The target is a DUF2442 domain-containing protein from a Flavobacteriales bacterium: MSTRKPIIQDPVNALIREHGVRITAVHAIKDANLLLVMLNSGRLEFPLDSFQRLAKATAAQLSRYELLPDGAGVEWPELDEHLSLRGFLLSTMSRMLTRPTRTVSRRSKRAVA

The starting binder is a nanobody (VHH) of 114 residues: QVQLVESGGGLVQVGGSLRLSCVVSGSDFEKSLVGWYRQAPGKRREMVADITGSGSPNYAGSVKGRFTISRDNAKKTSYLQMNNVKPEDTGVYYCRLTGDHFYWGQGTQVTVSS

Backbone model:
């Protein structure tokens, strides 16, 4: 009841459960420095080298991953890497919220200059 | 570093009750989903129940009405109350913490005997 502190509540995990969002596949494309995280509702894209253990792996090792039973995460046992859907979504949201485009501007960064 | 320690497993008679605990250290427990999973011999690990940081629970159909998950954020602990247990509840029970990364505990054995 008095979890009053929004920082205690985990709204991202709650939304994942409420909407049934799950990881359906992962594709690492080393030559493009790209990690695709496929969802039942869309896809997310990340620079592969933003995940150090993945960036150092061979293509074969990257293809040997396991999805959690509920699709809430993916693990690469050979790499000892365990990434959650929550983490992927939060990273995407954080990047979008903290990187304003030059077209938006609150004039503070008429970046176009 | 994150550690999860399950306890409370053991032998329980059909129709009996058992309470599992998972103590978490080294994390922002309040911001993470915590859940219980089980694996019977020869089967894949399956979800039993999970609970959000704010206390919203979710259950697999096979345990709904019999099991109750809860959490105490001050103690960084999750509990799984298992009531009216059945032989098919036998297995190793694992705690999982899901934040930006996810972590498994080592598991605790639950054996239901008649």
């Amino acid at each position: 009841m008095s979890t009053r502190k929004p920082i205690i509540q985990d709204p991202v995990n709650a939304l994942i459960r409420e909407h049934g969002v799950r990881i359906t596949a992962v594709h690492a494309i080393k030559d493009a420095n790209l990690l695709l995280v496929m969802l039942n509702s869309g896809r997310l894209e990340f620079p592969l080298d933003s995940f150090q253990r993945l960036a150092k792996a061979t293509a074969a090792q990257l293809s040997r991953y396991e999805l959690l039973p509920d699709g809430a995460g993916v693990e690469w046992p050979e790499l000892d890497e365990h990434l959650s859907l929550r983490g992927f979504l939060l990273s995407t949201m954080s990047r979008m919220l903290t990187r304003p485009t030059r077209t938006v501007s609150r004039r503070s960064k008429r970046a176009v200059a | 570093q994150v550690q999860l320690v399950e306890s409370g497993g053991g032998l329980v008679q059909v129709g009996g009750s058992l309470r599992l605990s998972c103590v978490v250290s080294g994390s922002d427990f309040e911001k993470s989903l915590v859940g219980w999973y089980r694996q019977a011999p020869g089967k894949r690990r399956e979800m039993v129940a999970d609970i959000t940081g704010s206390g919203s629970p979710n259950y697999a159909g096979s345990v709904k009405g019999r099991f109750t998950i809860s959490r105490d954020n001050a103690k960084k602990t999750s509990y799984l109350q298992m009531n009216n247990v059945k032989p098919e509840d036998t297995g190793v029970y694992y705690c999982r913490l899901t934040g930006d990364h996810f972590y498994w505990g080592q598991g605790t054995q639950v054996t239901v005997s008649s």

The site combines helical residues of the target (including N13, R17 and R86), strands spanning G73 to E75 and D80 to S84, and loops carrying D10, L68 and D70. The binder's CDR3 lies against the strands, CDR2 meets R17, CDR1 reaches N13 and R86, and the framework touches L68 and D70. Numbering runs sequentially along each chain, without an antibody scheme.

Nothing here is measured: every structure and every effect on binding is a model's prediction. Each step alters the incumbent, the best design so far. Substituted residues always belong to the binder, and the residues they contact belong to the target.

The first step combines N58E in CDR2 with D100Q and F102S in CDR3. N58 grazes the target's R17, D100 hydrogen-bonds to S84 and forms a salt bridge with R86, and F102 lies against L68 and both strands. This form of the binder is predicted to grip the target far less tightly. The model cannot place it reliably. Losing a large ring and a charge pair together is a plausible cause, though their effects cannot be separated.

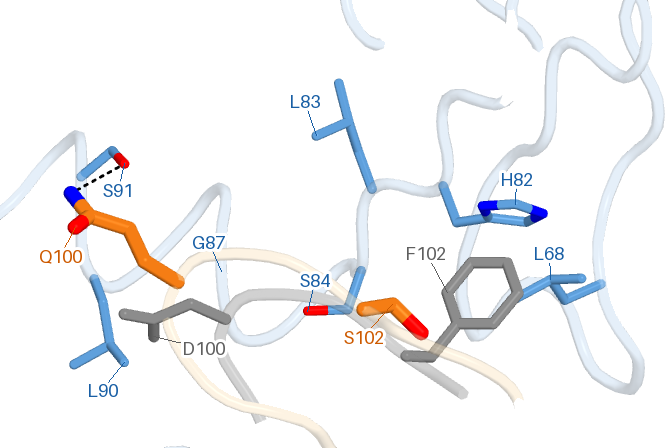
F102S and D100Q near the target's L68, H82 to S84 and G87, with old side chains gray, new ones orange and target residues blue. Dashes in these pictures mark polar contacts in a single prediction; the text goes by what most predictions agree on, which may be fewer bonds.

Next comes G53P, at a CDR2 glycine that brushes the target's I8, Q9 and D10. With this variant, binding is expected to decrease relative to the incumbent. No dependable pose emerges. Glycine allows backbone angles that proline forbids, so the cost may lie in loop shape.

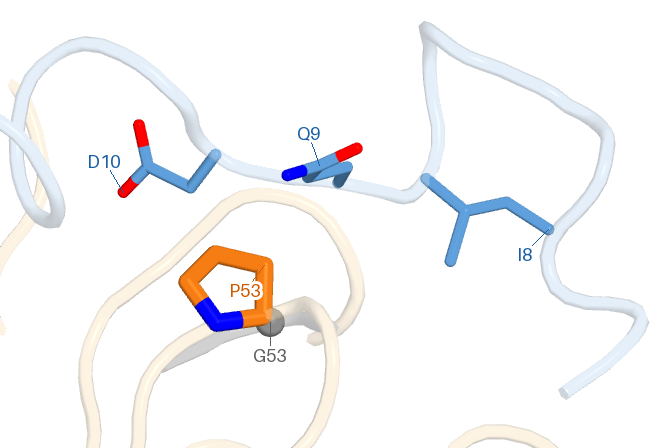
G53P laid onto the earlier pose, beside the target's I8, Q9 and D10.

T98Q changes a CDR3 residue that makes a backbone hydrogen bond with the target's N13. Against the target, it makes for a much worse binder in the prediction. Its placement is uncertain, but the longer glutamine may not fit where threonine does. The starting design remains the incumbent.

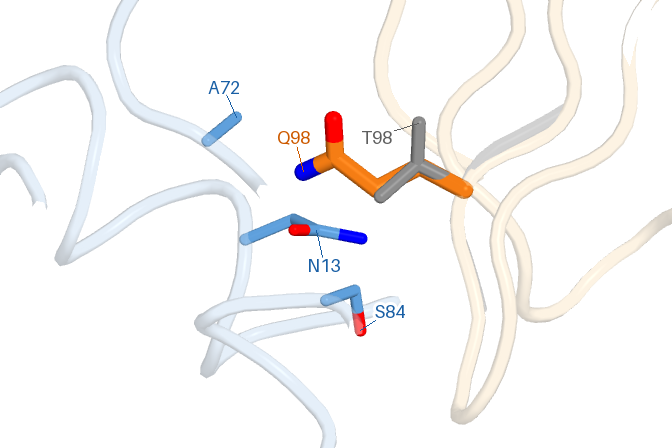
T98Q laid onto the earlier pose, with the target's N13, A72 and S84.

The next step joins L33N, T98D and D100Y. L33 in CDR1 rests on the target's N13, T98 bonds to the same residue, and D100 engages S84, R86 and G87. Relative to the incumbent, the trio seems to favor complex formation in the model, and all three are carried forward.

N33 now hydrogen-bonds to N13, and D98 to S84. Y100 keeps a backbone bond with S84, lies against G87 and S91, and hydrogen-bonds to S91. Elsewhere, the binder's R96 trades its salt bridge with D70 for a bond to the backbone of A72, its W104 bonds to E75, and its T52 settles on N13. Better polar pairing and wider helix coverage may outweigh the lost salt bridges, but this step credits no single substitution.

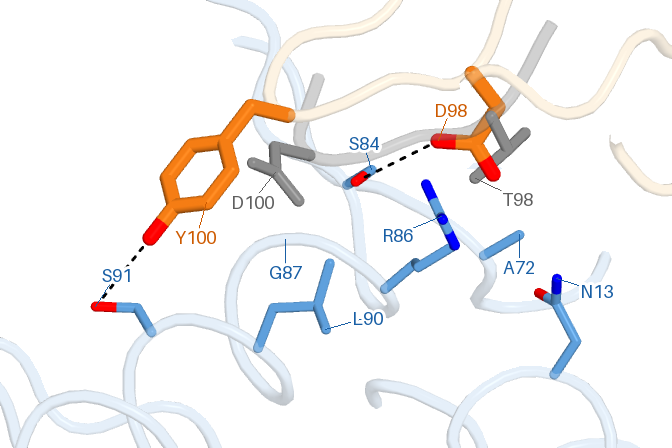
D100Y and T98D among the target's N13, S84, R86, G87 and S91.

N33Y and H101Y follow. N33 bonds to the target's N13, while H101 in CDR3 bonds to E81 and leans on H82 and L83. If both are introduced, the predicted verdict is severe impairment. The complex is too uncertain to read; either tyrosine could crowd its neighbors or disrupt a polar pairing.

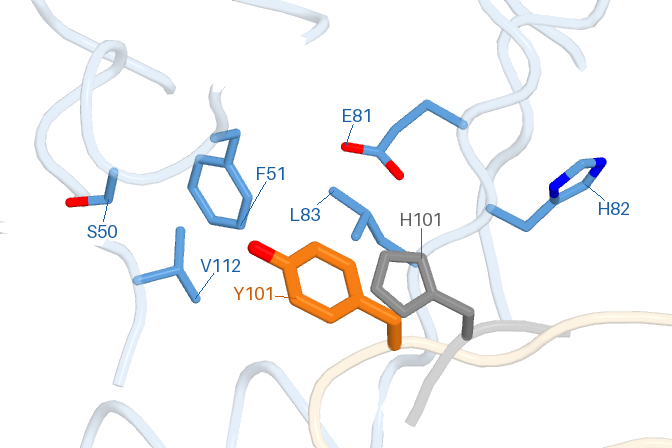
H101Y with the target's F51, E81, H82 and L83.

Y100D restores the original aspartate in place of the tyrosine that contacts the target's S84, G87 and S91. The Y100D form is predicted to hold the target far less tightly. D100 only skims L83, S84 and G87, and the binder's K31 loses its bond to R86, although N33 gains one to D10. This lone substitution shows that tyrosine matters in the current design. Its ring probably supplies useful packing, and an aspartate here may also be repelled by the binder's own D98.

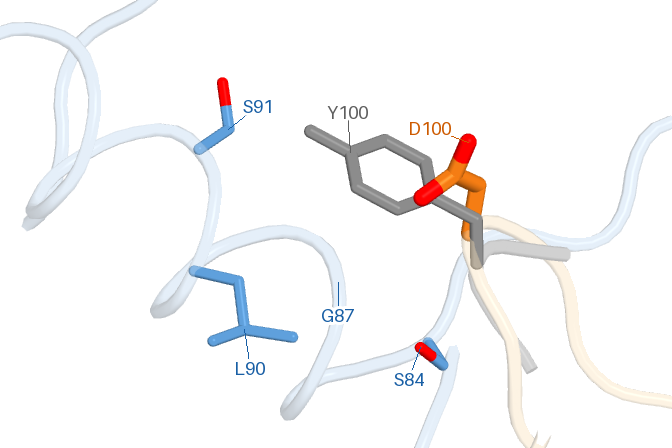
Y100D beside the target's S84, G87, L90 and S91.

Y100I and F102P replace two CDR3 rings. Y100 lies on the target's helix at G87 and S91, while F102 covers L68 and the strands and pairs backbone to backbone with H82. Binding is expected to fall steeply relative to the incumbent. No trustworthy arrangement is found. Both replacements offer less surface, and proline lacks the amide hydrogen used in strand pairing.

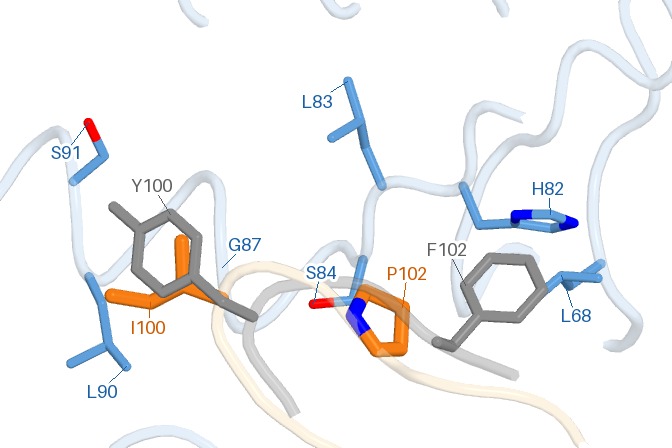
F102P and Y100I near the target's L68, H82 to S84, G87 and S91.

Another step pairs S56W with Y100P. S56 in CDR2 hydrogen-bonds to the target's R17, and Y100 bonds to S84 and S91. The pair makes for a far poorer predicted binder, with no settled position on the target. Tryptophan removes a small hydroxyl partner for R17, and proline removes the ring while constraining CDR3; either could be responsible.

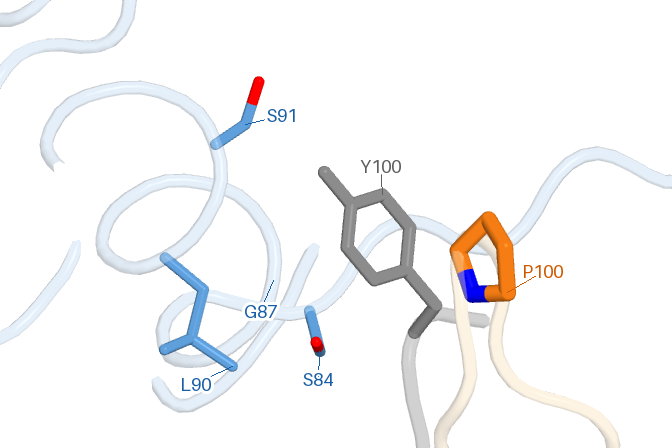
Y100P with the target's S84, G87, L90 and S91.

K31Y and F102L act on a CDR1 lysine with a backbone bond to the target's R86 and on the phenylalanine covering the strands. In the model, they seem to strongly disfavor complex formation. The resulting pose is unreliable. Leucine is hydrophobic but may not fill the space of a flat ring, although Y31 could equally be at fault.

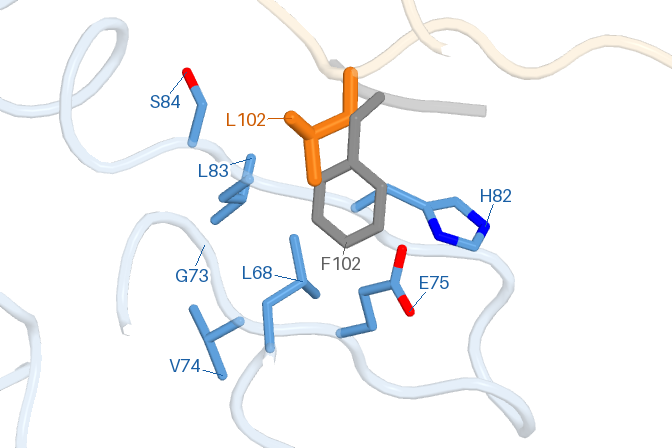
F102L against the target's L68, G73 to E75 and H82 to S84.

Y100L and F102V put aliphatic side chains where rings meet the target's helix at S91 and its strands around H82. If they are introduced, the computed verdict is heavy impairment. The binder finds no convincing seat, suggesting that hydrophobicity alone cannot replace the size and shape of both rings.

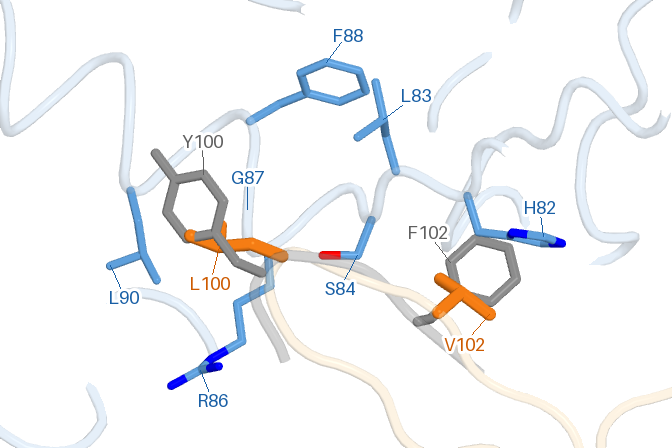
Y100L and F102V laid onto the earlier pose, near the target's H82 to S84, R86, G87 and L90.

T52S, P57A and F102D come together. In CDR2, T52 bonds to the target's D10 and rests on N13, and P57 grazes R17; F102 spans the strands. This form is predicted to grip much more weakly, and its docking is unresolved. Aspartate would put a charge against the target's L68 and L83 and near its acidic E75, a likely liability, though the CDR2 changes may contribute.

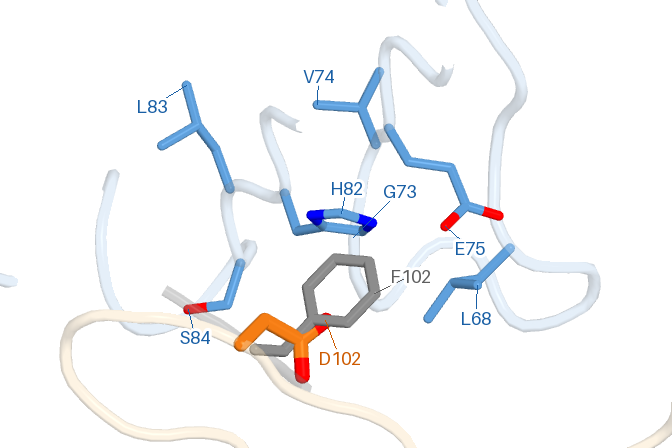
F102D laid onto the earlier pose, with the target's L68, G73 to E75 and H82 to S84.

The following step combines K31D, S54R and Y100N. K31 has its backbone bond to the target's R86, S54 in CDR2 bonds to D10, and Y100 contacts S84, G87 and S91. Binding is expected to drop sharply relative to the incumbent. Neither D31 nor N100 keeps a stable contact, and R54 merely brushes I7 and Q9. The binder's N58 settles on R17, but its W104 loses E75. The losses at several points suggest a loosened interface.

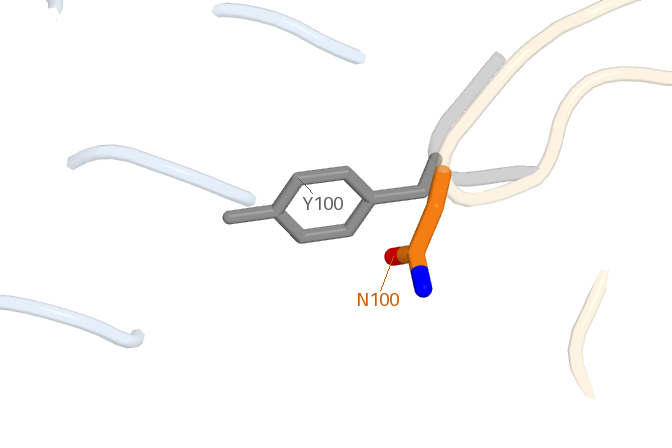
Y100N, with the old binder laid onto the new pose and no target residue close enough to draw.

H101R alters the histidine that bonds to the target's E81 and leans on H82 and L83. Against the target, it makes for a much better predicted binder and becomes the incumbent. R101 packs against E81 and H82 and forms a salt bridge with E81, while the binder's framework R44 gains a bond to the backbone of L67. Arginine is longer than histidine and more reliably charged, which probably suits the glutamate well enough to offset the like charge of the target's nearby R53.

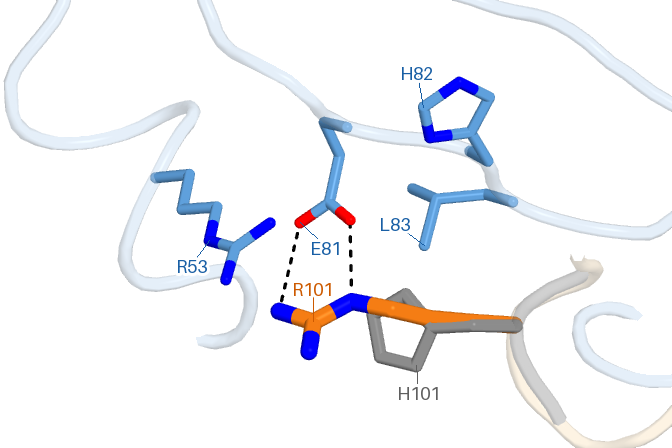
H101R among the target's R53, E81, H82 and L83.

S54T and Y100K are tried next. S54 now only grazes the target's Q9, while Y100 bonds to S84 and covers G87 and S91. The pair seems to weigh heavily against the modelled complex. T54 skims I7 and I8, and K100 retains the backbone bonding to S84 but loses the helix packing. The binder's S56 gains a bond to Q9 as its K31 loses R86. Backbone bonding at position 100 therefore appears insufficient, though T54 may share the cost.

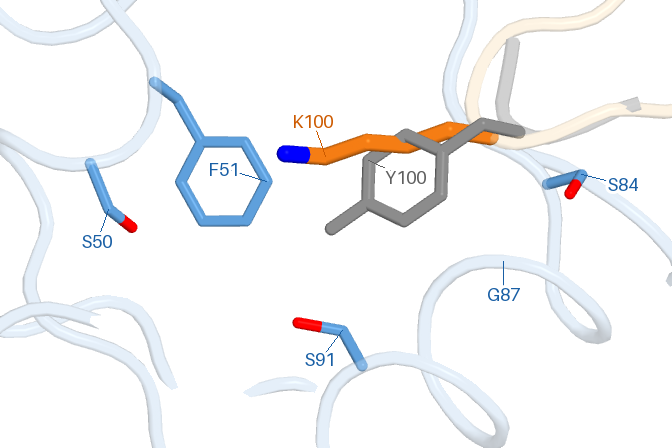
Y100K near the target's F51, S84, G87 and S91.

P57D and R101Y change a proline at the edge of the target's R17 and the arginine paired with E81. With both introduced, the predicted verdict is major impairment. No credible pose remains. Tyrosine cannot form the salt bridge, and replacing proline may loosen CDR2.

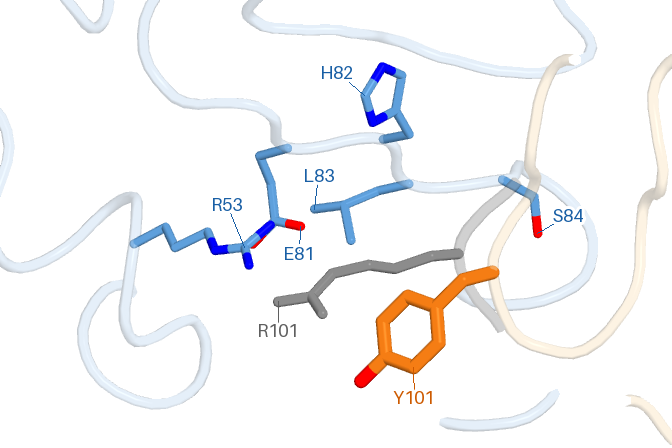
R101Y with the target's R53 and E81 to S84.

S32I and S56G affect a CDR1 serine without a lasting target contact and the serine bonded to the target's R17. This form is predicted to grip far less tightly. I32 still makes no stable contact, and G56 only brushes Q9 and R17. The binder's N33 and T52 shift from N13 to D10, and its K31 loses R86. Removing the serine hydroxyl may release CDR2, although I32 could also reshape CDR1.

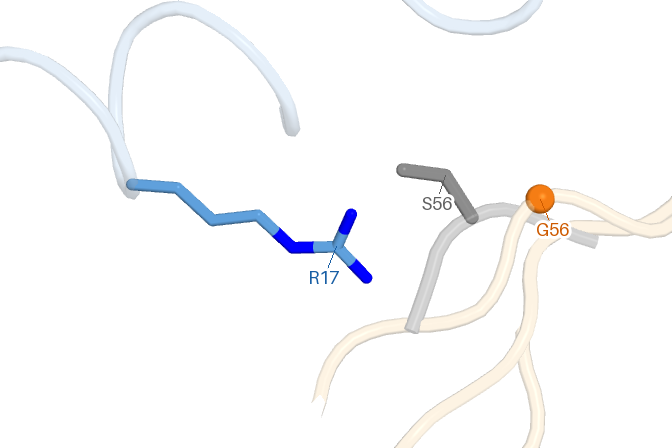
S56G beside the target's R17.

K31P and D98A replace two residues that make backbone bonds with the target's R86; D98 also bonds to S84. Binding is expected to decrease greatly relative to the incumbent. The model offers no firm placement. Proline may distort CDR1, and alanine has no side-chain partner to offer S84.

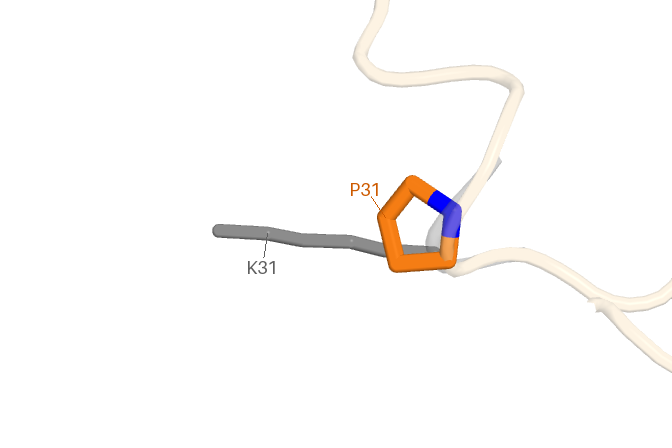
K31P laid onto the earlier pose, with no target residue close enough to draw.

K31E and N58L change the lysine with a backbone bond to the target's R86 and the asparagine now resting on R17. Together they make for a better predicted binder, and both are kept. E31 preserves the backbone bond, L58 still rests on R17, and the binder's R44 loses its bond to L67. These contacts do not explain the gain. Leucine may suit the aliphatic stem of R17, and glutamate the positive charge of R86, but no salt bridge appears and the aspartate tried earlier at position 31 held no contact.

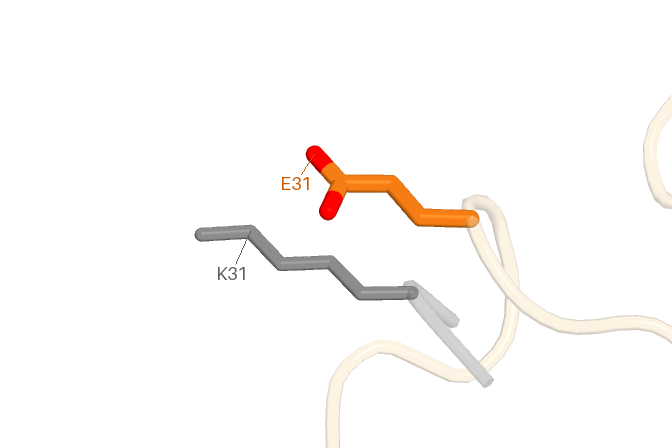
K31E, with no target residue close enough to draw.

This last incumbent is the best design overall. It carries K31E, L33N, N58L, T98D, D100Y and H101R, has a confidently modelled interface, and is predicted to bind far better than the start.

Its sequence is: QVQLVESGGGLVQVGGSLRLSCVVSGSDFEESNVGWYRQAPGKRREMVADITGSGSPLYAGSVKGRFTISRDNAKKTSYLQMNNVKPEDTGVYYCRLDGYRFYWGQGTQVTVSS

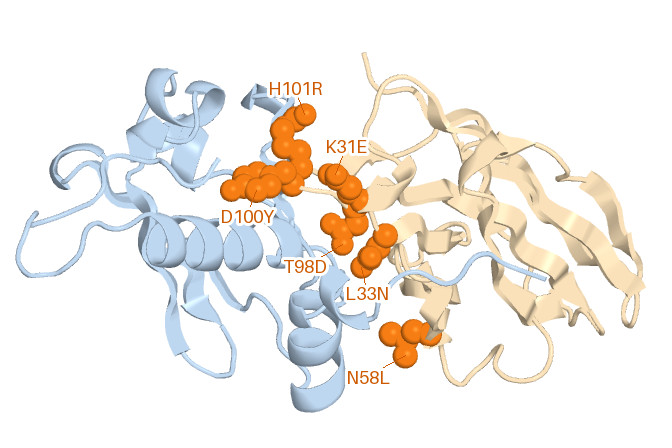
The whole final complex, with the target pale blue, the binder pale orange and the side chains that differ from the start as orange spheres.

For this target, the predictions favor a binder anchored through CDR3. Position 100 does best with tyrosine, which in the final design lies against the target's L90 and S91, and position 101 with arginine facing E81. Single substitutions support both choices. Phenylalanine at 102 covers L68 and the strands; every design replacing it fares much worse, though always with other changes present. Position 98 suits a short polar side chain, here aspartate bonding to S84.

Around this core, the favored binder offers small polar residues to the target's N-terminal region: N33 for N13, S54 for D10 and S56 for R17, which also pairs with the binder's D50. E31 and L58 are supported only as a pair. In the framework, Y37, R96 and W104 engage the target's D70, A72, L68 and E75, though none is tested by substitution.

The predictions argue against proline at 53, glutamine at 98 and aspartate at 100 alongside D98. Less directly, they discourage giving up either ring at 100 or 102, placing tyrosine at 101, or removing the hydroxyl at 56.